Scientist: The binder covers a mostly helical surface, interrupted by a short loop, on a ribbon-helix-helix antitoxin protein from Leptospira.

The target sequence is: METEFTYDELRELSYLVWNKRTKLREQADGYMRSKAICDDAIFKKLAERTEAEFELFKNLESKLEKMKHASRAAG

The starting minibinder, of 91 residues, is: SNEKDFPLPQKEEKIYQLFARLKKHIDEGDDAGFEAELRRYYARMVANGASERLLQQHEQIINAGDKKTAEEKMALAIEVAVAVVEEQAAQ

Modelled complex:
């Protein structure tokens, strides 16, 4: 099989993914607040695109956390 | 459409006016005017004491070049404007 990530590598990847997910959450919320003030379709369109990306990173974070815990348990 | 049909607090009115100016430049295809408005708003943020974090966010919009469409830049600039108002209200 391929070269496995170490625990330390998984921890760093998980942090980067968490940070991106957090920023995506904030961005999507921001677009919806802007829509409430400006009422333009661009804000809803961008919020929906950002929500989809948020879900991708949320799922990636979950996978990395499982791999990280499995790596620690094996060691 | 894009017109205002409901009363807004005075702070939100200023945000809507920024949106309206940026949107007009987009609709007219006035790329130079759009970029100038972004830079003018940055100067206003500095003059009004916006935090370093929000200044950096706005500067990233200015420097995005072709990586973002004008509509995306406008939407992000409005988010920053909302955040500036919220930050100042919390002070």

Colleague: Every structure here is modeled, and the effects on binding are estimates that no experiment has tested.

Scientist: What does the substitution E79K do, in the binder's fourth helix?

Colleague: Computed binding goes down. The glutamate rests against target G30 and Y31, whereas the lysine variant cannot be placed reliably on the target, so contacts offer no explanation. The start remains the working design.

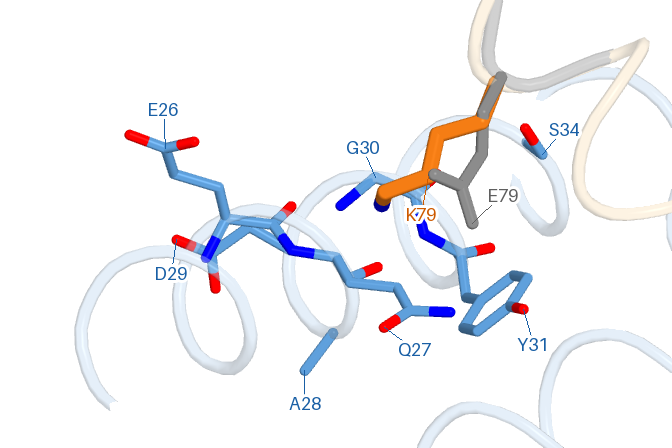
E79K overlaid on the earlier pose near target G30 and Y31, with the old side chain gray, the new one orange and target residues blue. In every panel, a dashed line is a polar contact in that particular model; the text counts only contacts that most of the models share.

Scientist: And I78T, next door?

Colleague: It lowers computed binding. The isoleucine lies against target S34 and F43, and the variant's pose is uncertain. Threonine, smaller and more polar, probably covers that aromatic ring less well.

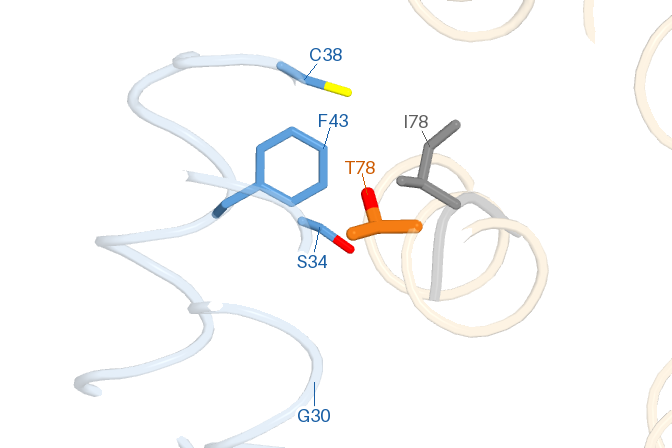
I78T overlaid on the earlier pose, beside target S34 and F43.

Scientist: What about E72L, earlier in that helix?

Colleague: Computed binding drops. The glutamate forms a salt bridge with target R49, which leucine cannot supply. That is a plausible cause, although the variant has no dependable pose.

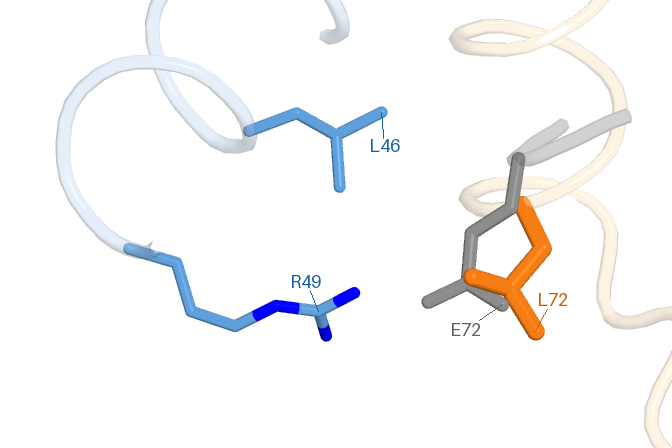
E72L superimposed on the earlier pose, with target L46 and R49.

Scientist: And methionine there, E72M?

Colleague: Again computed binding goes down, with the placement unresolved. Methionine is more flexible than leucine but equally uncharged, which suggests that target R49 needs an acidic partner.

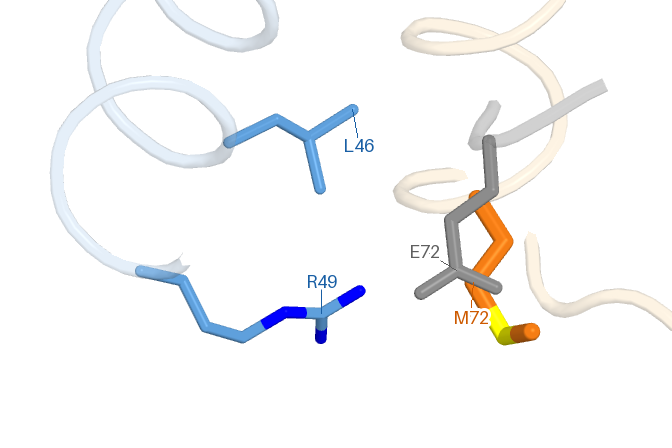
E72M laid onto the earlier pose near target L46 and R49.

Scientist: How does F19H fare, in the binder's first helix?

Colleague: Computed binding goes up, and this variant becomes the working design. Histidine keeps phenylalanine's contacts with target C38, D40 and F43 and adds a hydrogen bond to D40. A ring that can donate a hydrogen bond seems to suit this acidic loop. Elsewhere, binder E79 gains a hydrogen bond to the backbone of target Y31, while binder Y16 leaves target C38.

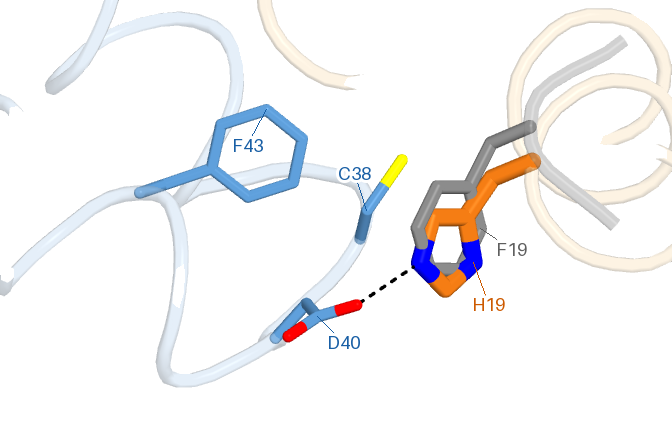
F19H with target C38, D40 and F43.

Scientist: What happens with E71K and E72K together, in the fourth helix?

Colleague: Computed binding falls sharply. Binder E71 sits against target I42, while E72 touches target L46 and pairs with R49. No trustworthy pose emerges with the lysines. Repulsion from R49 is a likely contributor, but the two substitutions' effects cannot be separated.

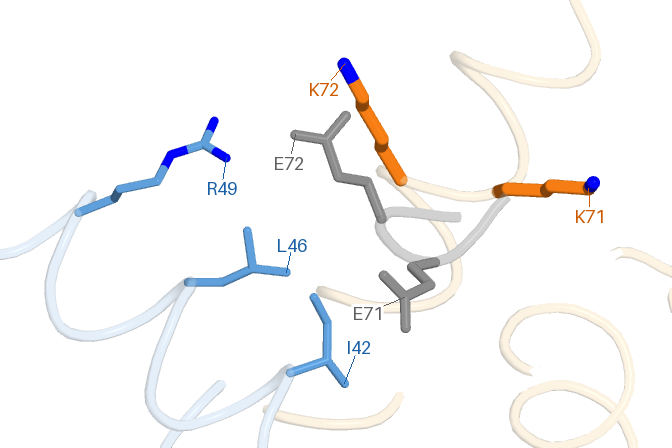
E71K and E72K overlaid on the earlier pose, with target I42, L46 and R49.

Scientist: And E12L, in the first helix?

Colleague: Computed binding holds about level, so E12 stays. Leucine meets target I37 as glutamate does. Binder Y16 gains contact with I37, but binder I15 loses it, and H19 loses target F43.

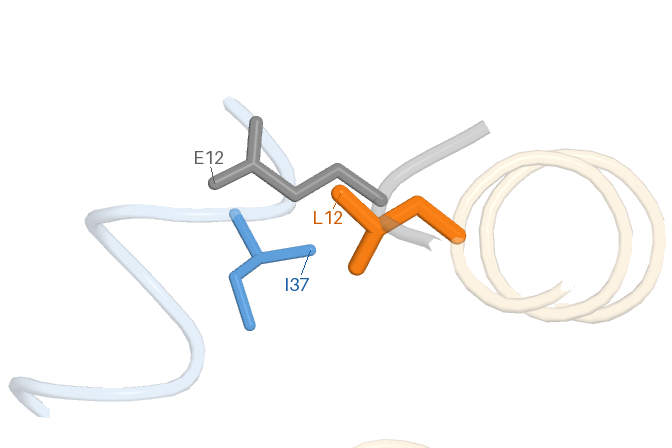
E12L beside target I37.

Scientist: What about Y16R in the first helix, with L76M in the fourth?

Colleague: Together they raise computed binding, and both enter the working design. Tyrosine only grazes target I37, whereas arginine settles against it, presumably using the hydrocarbon part of its side chain. Methionine makes less contact with target Y31 than leucine does. Neither substitution can be credited alone.

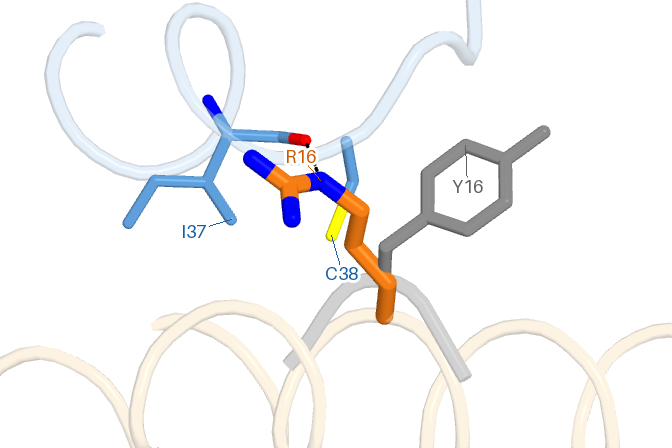
Y16R with target I37 and C38.

Scientist: Back at binder position 12, what does E12W do?

Colleague: It leaves computed binding essentially unchanged and is not kept. Tryptophan also lies against target I37, and binder M76 closes on target Y31, but the larger side chain brings no evident advantage.

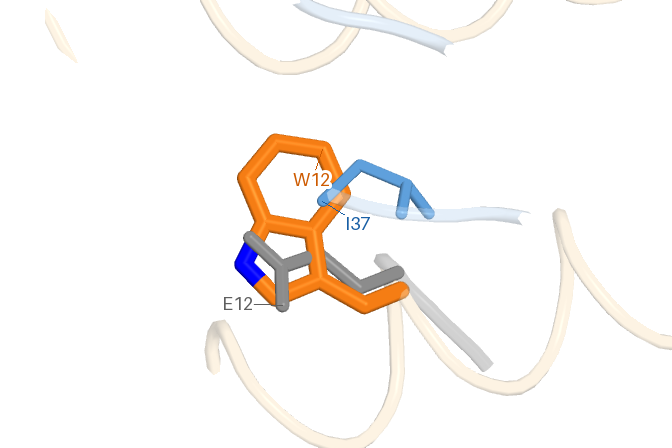
E12W next to target I37.

Scientist: And I15W in the first helix, combined with V82T in the fourth?

Colleague: Computed binding goes down. Both original residues rest on target I37. Tryptophan merely brushes target C38, and threonine has no consistent partner. Although binder E79 gains a hydrogen bond to target S34, salt bridges vanish between binder K23 and target D40 and between binder E86 and target R33. Poorer hydrophobic cover of I37 may matter, with either substitution or both responsible.

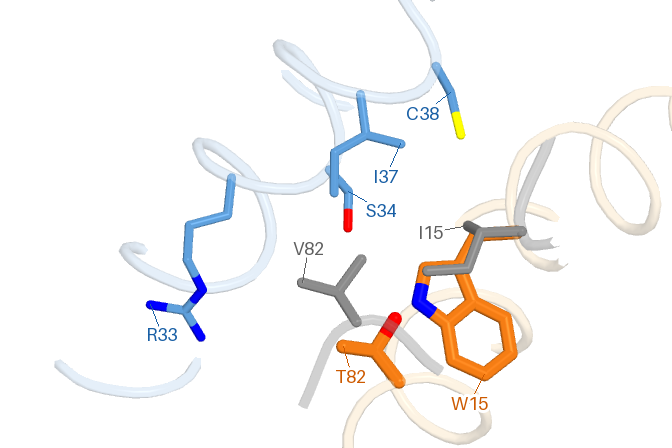
I15W and V82T with target R33, S34, I37 and C38.

Scientist: How about R16F, in the first helix?

Colleague: That brings computed binding down, so arginine stays. Phenylalanine only skims target I37 and C38, and binder V82 loses I37 too. A rigid ring may reach this spot less easily than a flexible chain.

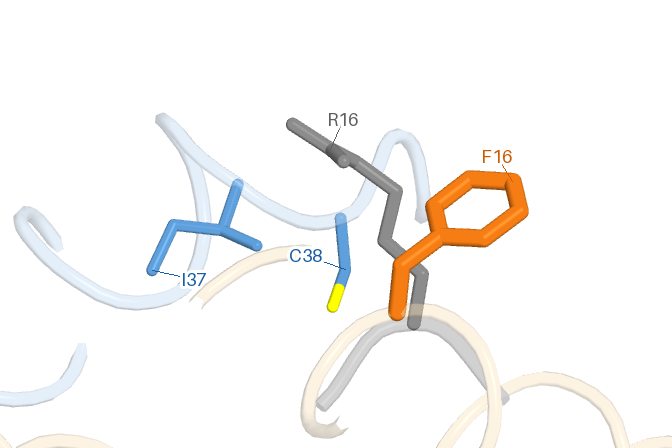
R16F near target I37 and C38.

Scientist: And M76I, in the fourth?

Colleague: There is little change in computed binding. Both side chains make only glancing contact with target Y31, which may be why their shape hardly matters. Methionine is retained.

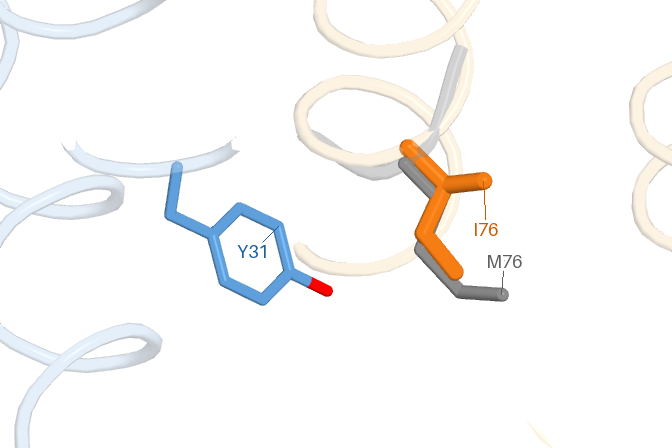
M76I beside target Y31.

Scientist: What does E79K do in the current working design?

Colleague: Here computed binding goes up, and the lysine is carried forward. Like the glutamate, it lies along target Q27, G30 and Y31. Binder V82 gains contact with target S34, though binder E72 loses target L46 and binder K68 approaches the similarly charged target R49. These mixed shifts don't clearly explain the gain. Since the same substitution hurts the starting design, its effect apparently depends on the rest of the binder.

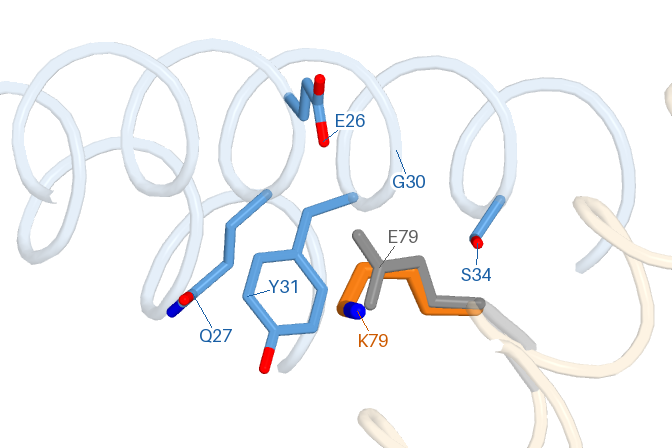
E79K with target Q27, G30 and Y31.

Scientist: What about E12I, in the first helix?

Colleague: Computed binding stays about where it is. Isoleucine touches target I37 more lightly than glutamate, binder R16 loses I37, and binder V82 loses target S34. The position seems tolerant, and E12 remains.

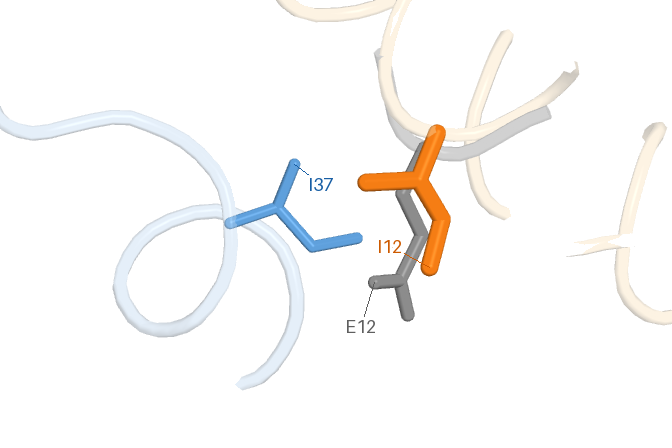
E12I near target I37.

Scientist: And E86I, late in the fourth helix?

Colleague: No real change in computed binding follows, so the glutamate is kept. Isoleucine still leans on target R33 but gives up the salt bridge, suggesting that this particular charge pair is dispensable.

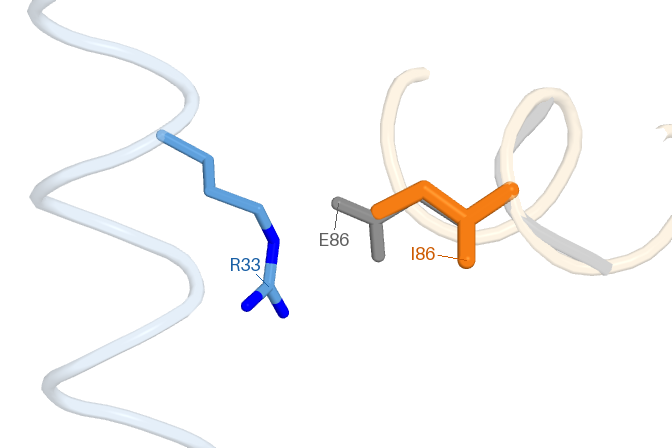
E86I beside target R33.

Scientist: What does V82Y do, a turn earlier?

Colleague: Computed binding declines. Valine fits against target S34 and I37, while tyrosine keeps I37 and trades S34 for R33. The ring may be too bulky to sit where valine does.

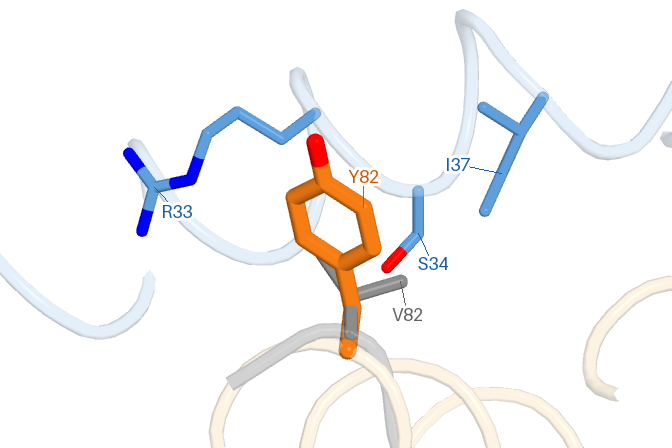
V82Y with target R33, S34 and I37.

Scientist: Which design ranks highest overall?

Colleague: The one carrying Y16R, F19H, L76M and E79K. Its computed binding is far above the start's, and its interface is predicted with confidence.

Its sequence is: SNEKDFPLPQKEEKIRQLHARLKKHIDEGDDAGFEAELRRYYARMVANGASERLLQQHEQIINAGDKKTAEEKMAMAIKVAVAVVEEQAAQ

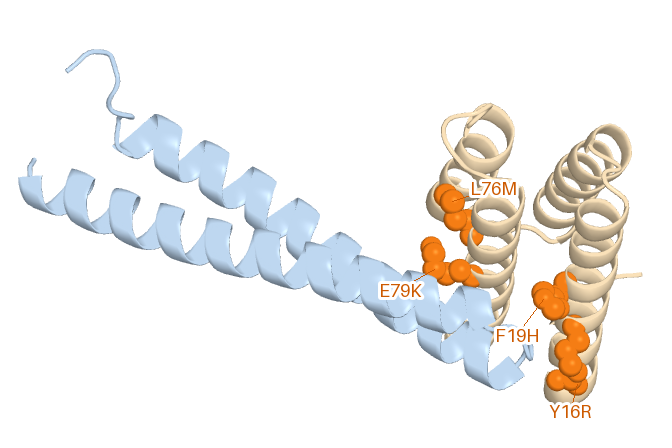
The whole final complex, with the target pale blue, the binder pale orange and side chains that differ from the start as orange spheres.

Scientist: So what does this target want from a binder?

Colleague: The predictions favor hydrophobic cover of target I37, I42 and F43 by the first and fourth helices, with well-placed polar partners alongside. On the binder, that means aliphatic residues such as I15, A75, I78 and V82, a histidine at 19 to hydrogen-bond with target D40, and a glutamate at 72 facing target R49. They also favor arginine over phenylalanine at 16, and lysine at 79 once the other retained substitutions are present. Binder positions 12, 76 and 86 tolerate the hydrophobic alternatives tried. The changes to avoid are removing the negative charge at 72, turning 71 and 72 both into lysines, placing threonine at 78 or tyrosine at 82, and combining tryptophan at 15 with threonine at 82.